A tryptophan, the only one in the target, sat at one end of a helical site that also offered leucines, lysines and a glutamate. The target was a phage protein from Eubacteriales, or possibly one domain of it, and the binder was an antibody Fv. Every structure and binding effect described here was predicted, and nothing was measured.

Target sequence: MEELEFIKNERLRLQETYLKEAKNIWTNFEGLEADKKHKKSYNEYRNKDYFLEGLQAKIEDILKDIDYYKGNK

Starting Fv: VH: EVQLVESGGGLIQPGGSLRLSCAASGFTFSSSDMSWVRQAPGKGLEWVSVIGTGGSTKYADSVKGRFTISRDNSKNTLYLQMSSLRAEDTAVYYCARDTGLYLDYWGQGTMVTVSS VL: DIQMTQSPFTLSASVGDRVTITCRASQSVFKFLNWYQQKPGKAPKLLIYAVSTLYSGVPSRFSGSESGTDFTLTISSLQPEDFATYYCQQELSSPYTFGQGTKVEIK

Computed backbone of the complex, before any changes:
């Protein structure tokens, strides 16, 4: 399903963006400052990804139901 | 299709100089970090250097001061200028696209042999 | 510098075997741990990045995990095309060091 693949790819893009930010934080900062910056970056990433995670799960459930009904009919 | 093609390898005497080139195509070269990784015959992989999109550079200690990584974004080409070459620099040299997290595309390598 | 120590050095296995390769970092690398596959005469190929994220097109029989500074690459059922040398790499801080490699051979 083209929509499912698009969502999965967007989630990977969000993850990679976050990981690059985290690498920059840990390379250029330390101690409490690094912890604060990292926590903020992680929370922003999780907020964006949370919506897509739910949407992906709903689409996967729909596809599973379709396969079930095909197999029973 | 992403392609990376290294060239410029060969046989060189110790103390000599050699410039490697890596021709890139199939992606926006100027938006990607680029790395050199080498592999001595029968040995493992050794990271050599990276150049960032803004021109920042980093080097392995074993080559620092002797090798210079550079890029020409107008020619989609990565370079490695090697000088004061030693026998231990003998290796296949790979260029690789560096996303900042991993090396996802690699060339097939060019062989540099440093021998008397 | 961060040293990456792989074990075993060489592993003999049969098609269908579950294969486990271990990589130990000398200090924390957070999630910046990658796995590459290399066949003789070929350039390395990325398999896994960020400890456990499969790169595009990589079969699901490959998986990665961590426990502290120990990292594991697992092949759940070895296939003929999986006989190769595998390298871990940390990409947290320069120099972005590789492990020494693990060669997976036919038993």
């Amino acid at each position: 399903m083209e929509e499912l693949e698009f969502i999965k790819n967007e989630r990977l893009r969000l993850q990679e963006t976050y990981l690059k930010e985290a690498k920059n934080i840990w390379t250029n900062f330390e101690g409490l400052e690094a912890d604060k910056k990292h926590k903020k970056s992680y929370n922003e990433y999780r907020n964006k990804d949370y919506f897509l995670e739910g949407l992906q799960a709903k689409i996967e459930d729909i596809l599973k139901d379709i396969d079930y009904y095909k197999g029973n009919k | 299709e992403v392609q990376l093609v290294e060239s410029g390898g060969g046989l060189i005497q110790p103390g000599g100089s050699l410039r490697l080139s890596c021709a890139a195509s199939g992606f926006t070269f100027s938006s990607s970090d680029m790395s050199w990784v080498r592999q001595a015959p029968g040995k493992g992989l050794e990271w050599v250097s990276v150049i960032g999109t803004g021109g920042s550079t980093k080097y392995a200690d074993s080559v620092k001061g002797r090798f210079t990584i550079s890029r020409d974004n107008s020619k989609n080409t990565l370079y490695l200028q090697m000088s004061s070459l030693r026998a231990e620099d003998t290796a296949v040299y790979y260029c690789a696209r560096d996303t900042g997290l991993y090396l996802d595309y690699w060339g097939q390598g060019t062989m540099v042999t440093v021998s008397s | 510098d961060i040293q990456m120590t792989q074990s075993p050095f060489t592993l003999s296995a049969s098609v269908g075997d579950r294969v486990t390769i271990t990589c130990r970092a000398s200090q924390s690398v957070f999630k910046f741990l990658n796995w590459y596959q290399q066949k003789p005469g070929k350039a390395p190929k990325l398999l896994i990045y960020a400890v456990s994220t499969l790169y595009s097109g990589v079969p699901s029989r490959f998986s990665g995990s961590e426990s502290g500074t120990d990292f594991t690459l697992t092949i759940s059922s070895l296939q003929p095309e999986d006989f190769a040398t595998y390298y871990c790499q940390q990409e947290l801080s320069s120099p972005y060091t590789f492990g020494q490699g693990t060669k997976v051979e036919i038993k």

Binder residues are marked HC (heavy chain) or LC (light chain), and unmarked residues belong to the target. Numbering is sequential along each chain, without an antibody numbering scheme. Each mutant was built on and compared with the template, meaning the best design up to that point.

## Mutant 1: LC F30L + LC Y96M

LC F30, in CDR-L1, rested against H38, while LC Y96, in CDR-L3, only grazed K23. Replacing both aromatics was predicted to be very harmful. The mutant could not be placed reliably on the target. Smaller, more flexible side chains may have offered too little surface, but neither mutation could be blamed individually.

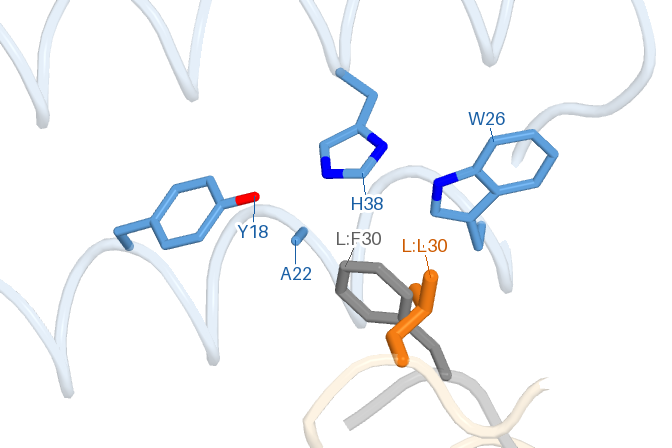
LC F30L near Y18, A22, W26 and H38, with the old side chain in gray, the new one in orange and target residues in blue. Only one of the repeated predictions is pictured each time, with dashes for its possible hydrogen bonds; the text counts only contacts that most of the models share.

## Mutant 2: HC Y102I + LC Y49F + LC A50V

HC Y102 in CDR-H3 and the framework residue LC Y49 both leaned on E16 and hydrogen-bonded to it. LC A50, in CDR-L2, brushed L19. This mutant scored far below the template, and its binding position was uncertain. Both hydroxyls were gone, which plausibly left the E16 carboxylate among greasy groups with no partner.

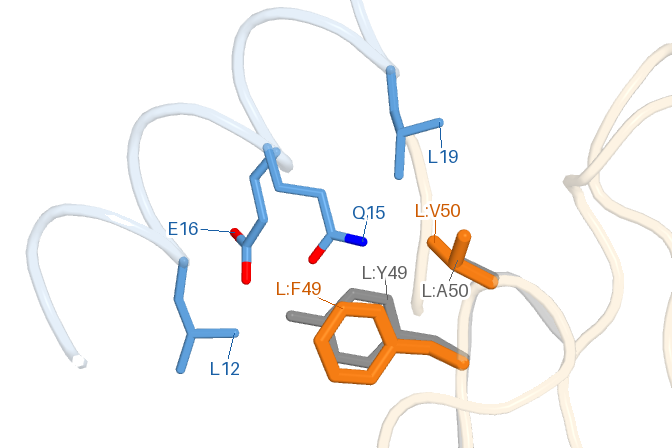
LC Y49F + LC A50V overlaid on the template's pose, with L12, Q15, E16 and L19.

## Mutant 3: LC E91Q

LC E91, in CDR-L3, used its backbone to hydrogen-bond to K23. Computed binding went down with glutamine there, and no dependable pose emerged. Glutamine keeps the backbone and roughly the shape of glutamate, so the likelier loss was the negative charge beside a lysine.

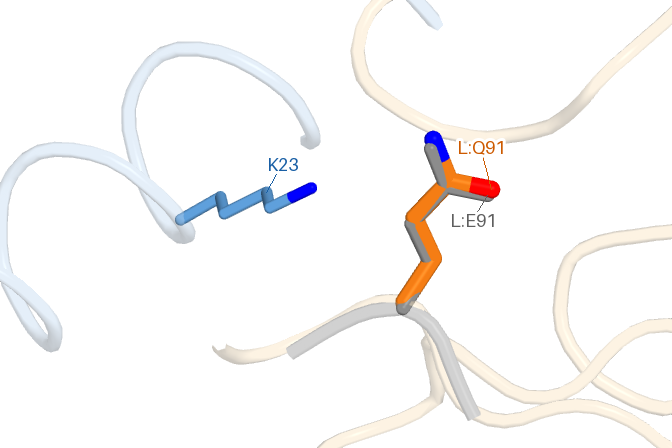
LC E91Q overlaid on the template's pose, next to K23.

## Mutant 4: LC Y49F + LC E91W

LC Y49 lay against E16 and hydrogen-bonded to it, and the LC E91 backbone bonded to K23. The pair ranked lower than the template and left the docking unresolved. Trading an acid for a bulky indole near K23 could have been responsible, although the missing hydroxyl may also have contributed.

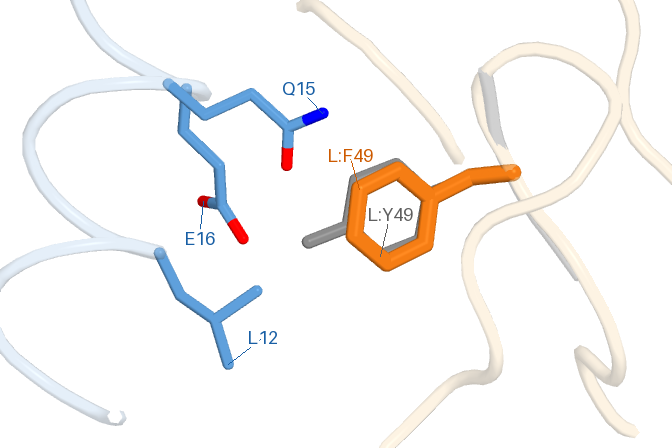
LC Y49F overlaid on the template's pose, with L12, Q15 and E16.

## Mutant 5: HC L101V + LC L92D

HC L101, in CDR-H3, nestled among E16, L19 and K20. LC L92, in CDR-L3, made glancing contact with K23, W26 and T27. Predicted binding fell sharply, with no trustworthy model of the complex. Valine may have been too short to fill the leucine's place, and aspartate is a poor partner for a tryptophan face.

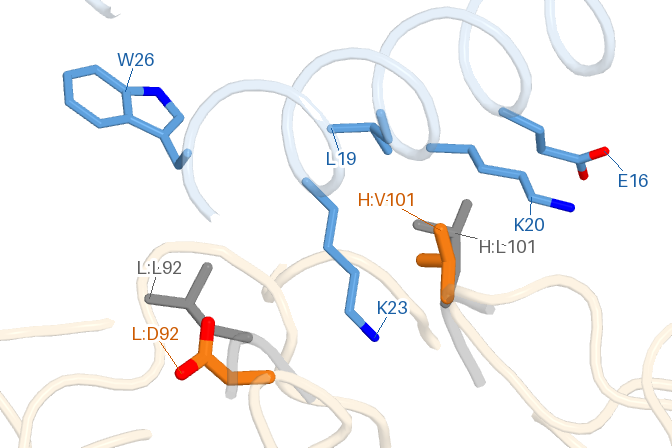
HC L101V + LC L92D, with E16, L19, K20, K23 and W26.

## Mutant 6: HC G100S + HC Y102L

In CDR-H3, the HC G100 backbone hydrogen-bonded to K23, and HC Y102 held E16 through packing and a hydrogen bond. The mutant ranked far lower, and its orientation could not be settled. Leucine cannot donate a side-chain hydrogen bond, making this the second poor result without that tyrosine. The serine's share was unknown.

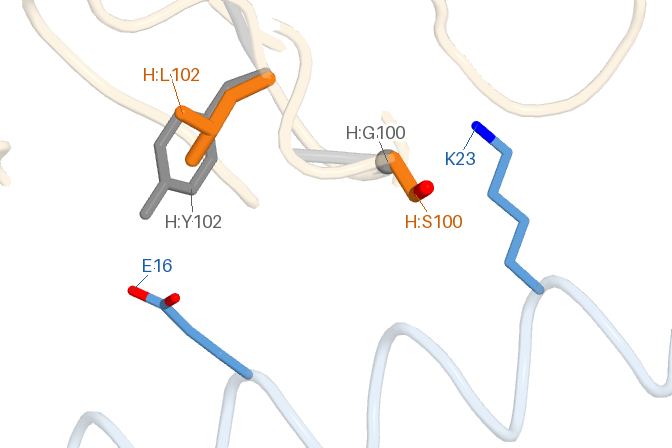
HC G100S + HC Y102L overlaid on the template's pose, with E16 and K23.

## Mutant 7: LC F30G + LC L92Y

LC F30 sat against H38, and LC L92 skimmed K23, W26 and T27. Together these mutations were predicted to be strongly harmful, and no convincing complex formed. Glycine removed a whole ring and may have loosened CDR-L1, a cost that the added tyrosine apparently did not offset.

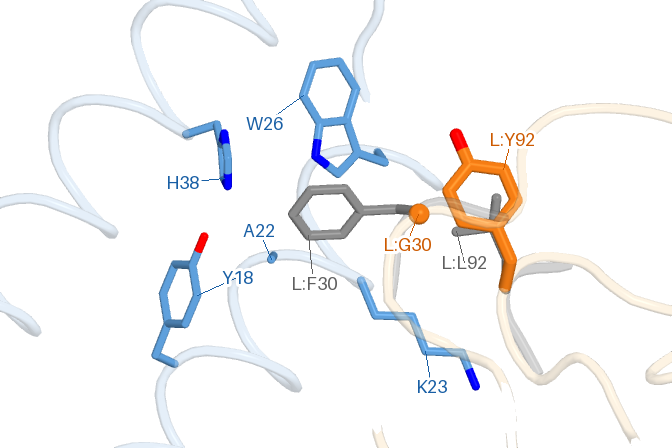
LC F30G + LC L92Y overlaid on the template's pose, with Y18, A22, K23, W26 and H38.

## Mutant 8: LC Y49M + LC A50I

LC Y49 contacted E16 with both ring and hydroxyl, while its neighbor LC A50 hardly reached L19. This mutant scored above the starting design and became the template.

LC I50 now pressed against E16 and L19, whereas LC M49 only brushed L12 and E16. LC F30 moved from H38 to Y18 and L19. LC F32 lost contact with A22, and LC T53 lost its hydrogen bond to Q15. Better hydrophobic coverage of L19 probably outweighed the losses, though the two mutations were not separated. The LC Y49 hydrogen bond was evidently dispensable in this combination.

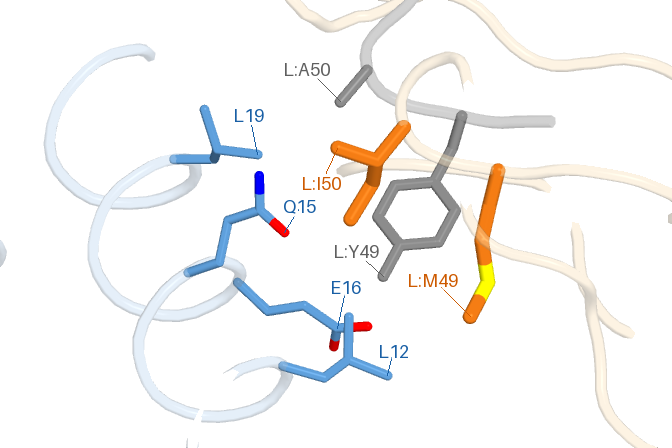
LC Y49M + LC A50I, with L12, Q15, E16 and L19.

## Mutant 9: HC Y102S + LC I50M

HC Y102 still lay on E16 and hydrogen-bonded to it, and LC I50 covered E16 and L19. Computed binding dropped steeply, leaving no reliable pose. Serine has a hydroxyl but lacks tyrosine's reach and flat surface. Flexible methionine may also have fitted less snugly than isoleucine.

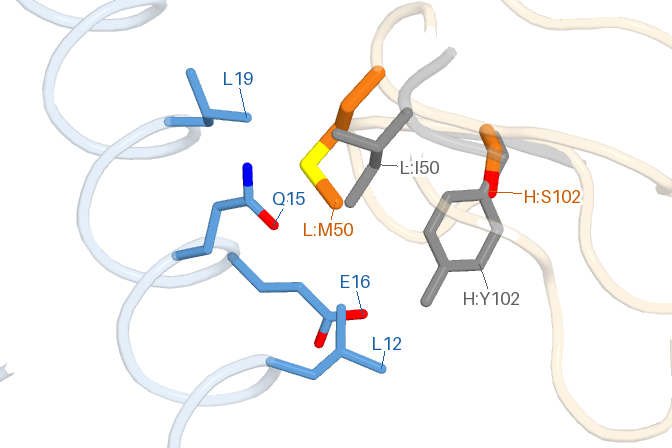
LC I50M + HC Y102S, with L12, Q15, E16 and L19.

## Mutant 10: LC E91Q

In this template too, the LC E91 backbone hydrogen-bonded to K23. The substitution ranked far lower on this background, and the Fv again had no well-defined position. Two isolated losses from such a conservative mutation suggested that the charge itself mattered.

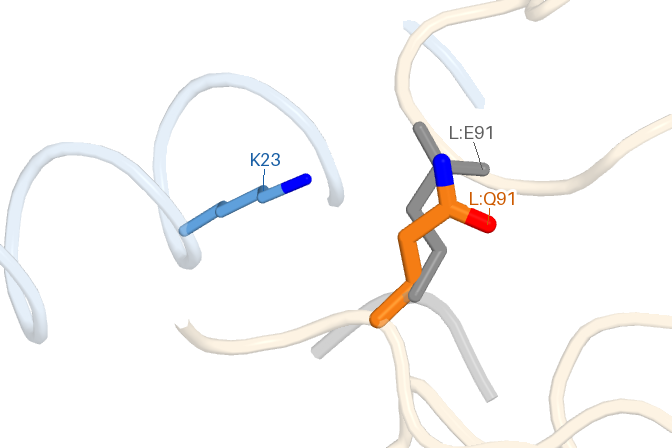
LC E91Q beside K23.

## Mutant 11: LC F32Y

LC F32, in CDR-L1, rested on L19 and K23. Adding a hydroxyl was predicted to be helpful, and the tyrosine was carried forward.

LC Y32 kept both contacts, reached W26 and hydrogen-bonded to the backbone of L19 and K23, although LC F30 slipped off Y18. The gain likely came from anchoring an already well-placed ring to the helix backbone. As the only mutation, LC F32Y could be credited directly.

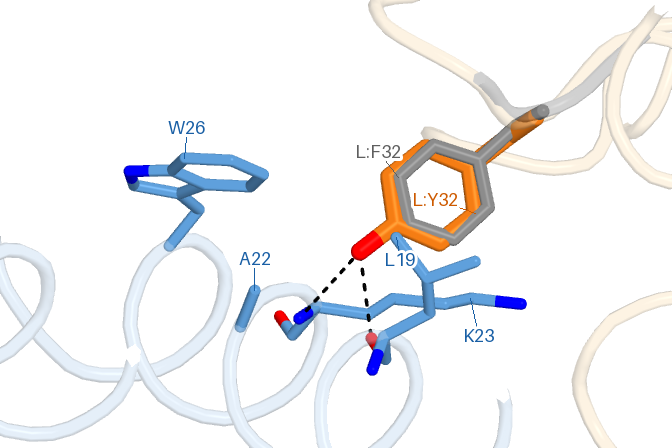
LC F32Y, with L19, A22, K23 and W26.

## Mutant 12: HC L101D

HC L101 filled the space bordered by E16, L19 and K20. With aspartate there, the design scored far below the template and could not be docked with confidence. K20 might look like an attractive partner for an acid, but the new charge would also have faced hydrophobic L19 and negative E16. This position appeared to need nonpolar bulk.

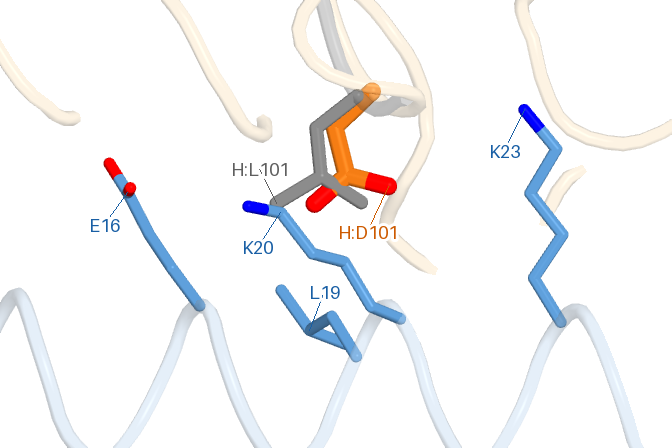
HC L101D overlaid on the template's pose, with E16, L19, K20 and K23.

## Mutant 13: HC T99D + LC L92Y

HC T99, in CDR-H3, had formed a backbone hydrogen bond to K20, and LC L92 by now lay against W26. Computed binding went down.

HC D99 made a salt bridge with K20 but also came close to E16, while LC Y92 maintained contact with W26. Repulsion between the acids may have outweighed the salt bridge, though a cost from the tyrosine could not be excluded.

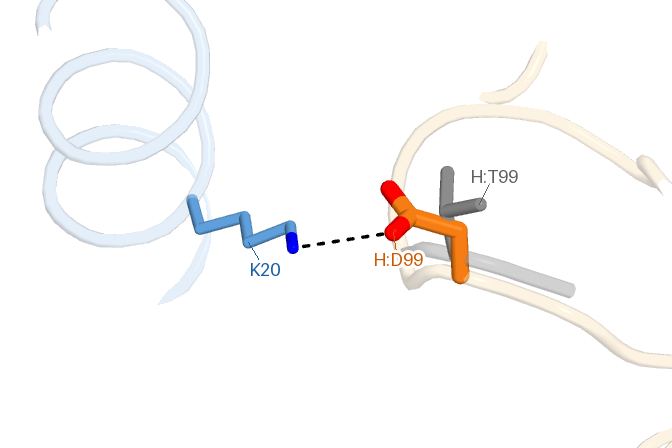
HC T99D next to K20.

## Mutant 14: LC Y32R + LC I50V + LC Y96L

LC Y32 touched L19, K23 and W26 and bonded to the helix backbone. LC I50 rested on L19, and LC Y96 on K23. The combination was predicted to be very harmful and gave no credible pose. Arginine removed the anchoring ring and put a positive charge near K23, a plausible cause, but the other mutations also trimmed packing surface.

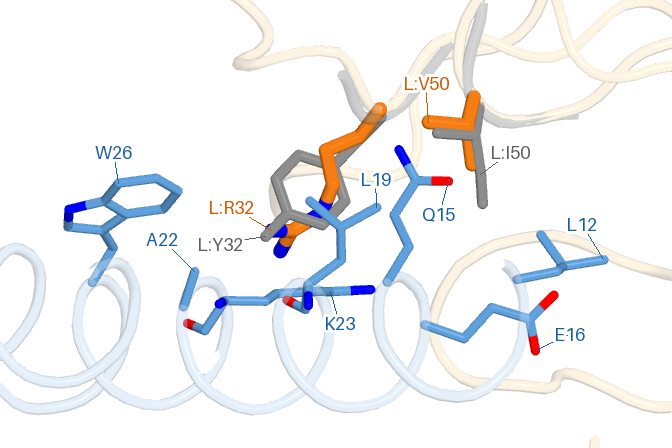
LC Y32R + LC I50V overlaid on the template's pose, with L12, Q15, E16, L19, A22, K23 and W26.

## Mutant 15: HC G100E + LC L92R + LC S94P

HC G100 offered a backbone hydrogen bond to K23, and LC L92 contacted W26. LC S94, in CDR-L3, had no consistent target contact. This mutant ranked higher, and all three mutations entered the template.

HC E100 preserved the backbone bond and added packing against K20. LC R92 stayed on W26, LC P94 remained out of steady contact, and LC Y96 came off K23. An acid near two lysines, arginine's ability to lie along an indole and a loop stiffened by proline were all possible benefits. None was tested alone.

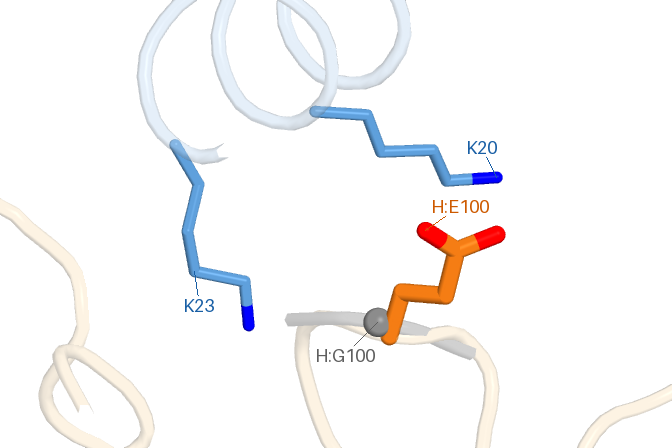
HC G100E, with K20 and K23.

## Mutant 16: LC F30L + LC M49W + LC E91Q

LC F30 now spanned Y18, L19 and W26, and LC M49 lightly touched L12 and E16. LC E91 held K23 with a salt bridge as well as its backbone bond. Predicted binding went down substantially.

LC W49 made fuller contact with L12 and E16, but LC L30 retained only W26, and LC Q91 kept only the backbone bond. LC K31 also left L19, and LC R92 left W26. The lost salt bridge fitted the earlier glutamine results, and thinner coverage of the hydrophobic patch probably added to the damage.

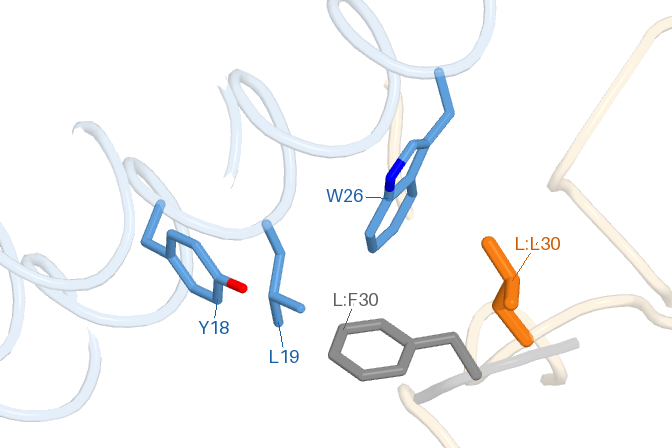
LC F30L, with Y18, L19 and W26.

## Mutant 17: LC F30W

LC F30 lay across Y18, L19 and W26. The tryptophan version scored below the template. LC W30 touched the same residues, so the contacts did not explain the drop. The larger ring may simply have fitted less comfortably.

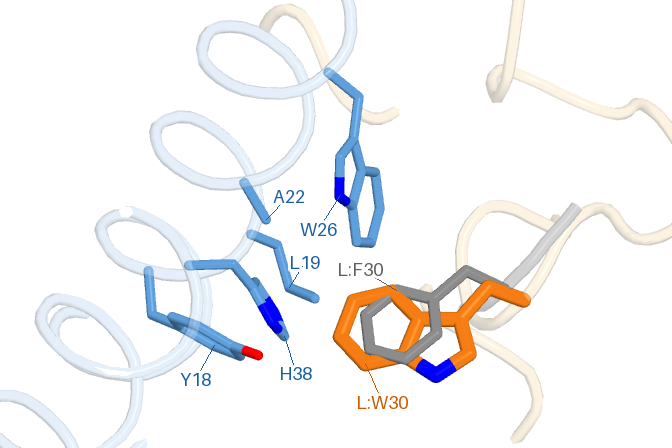
LC F30W, with Y18, L19, A22, W26 and H38.

## Mutant 18: HC L101I + LC F30M + LC I50V

HC L101 contacted E16, L19 and K20, LC F30 covered Y18, L19 and W26, and LC I50 sat on L19. These conservative swaps ranked far lower than the template.

HC I101 and LC V50 kept their predecessors' partners, but LC M30 reached only W26. LC K31 lost L19, and the salt bridge from LC E91 to K23 disappeared. Several changes of shape probably loosened the fit together, even though each side chain stayed hydrophobic.

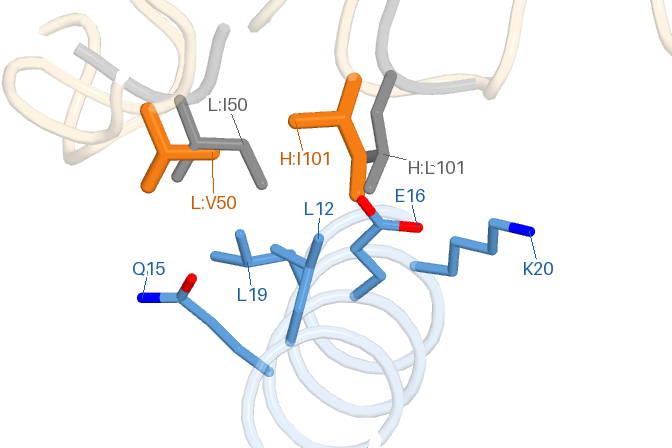
HC L101I + LC I50V, with L12, Q15, E16, L19 and K20.

## What the target wanted

The best design was mutant 15, carrying HC G100E + LC F32Y + LC Y49M + LC A50I + LC L92R + LC S94P. It ranked far higher than the start in predicted binding, with moderate confidence in the modelled interface.

Final Fv: VH: EVQLVESGGGLIQPGGSLRLSCAASGFTFSSSDMSWVRQAPGKGLEWVSVIGTGGSTKYADSVKGRFTISRDNSKNTLYLQMSSLRAEDTAVYYCARDTELYLDYWGQGTMVTVSS VL: DIQMTQSPFTLSASVGDRVTITCRASQSVFKYLNWYQQKPGKAPKLLIMIVSTLYSGVPSRFSGSESGTDFTLTISSLQPEDFATYYCQQERSPPYTFGQGTKVEIK

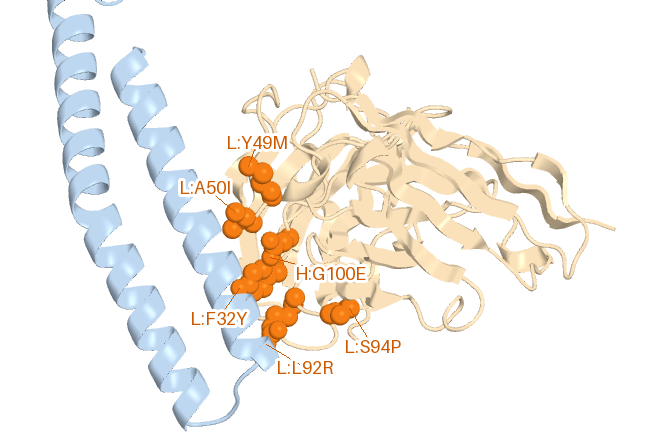
The whole final complex, with the target in pale blue, the binder in pale orange and side chains that differ from the start as orange spheres.

The predictions favored close hydrophobic coverage of L19, supplied by HC L101, LC F30, LC Y32 and LC I50, with help from LC K31. Phenylalanine at LC 30 extended that coverage to Y18 and W26, and neither tryptophan nor any combination with a smaller residue there matched it. Tyrosine at LC 32 added hydrogen bonds to the helix backbone.

Around that patch, the predictions favored an acid at LC 91 for K23 and a tyrosine at HC 102 for E16, although the latter was only ever replaced alongside other mutations. Glutamate at HC 100 against K20 and arginine at LC 92 against W26 were supported only as part of a group.

The clearest things to avoid, by these predictions, were neutralizing LC E91 and putting an acid at HC 101. Combinations that shrank the side chains around L19 or brought a negative charge close to E16 also fared poorly.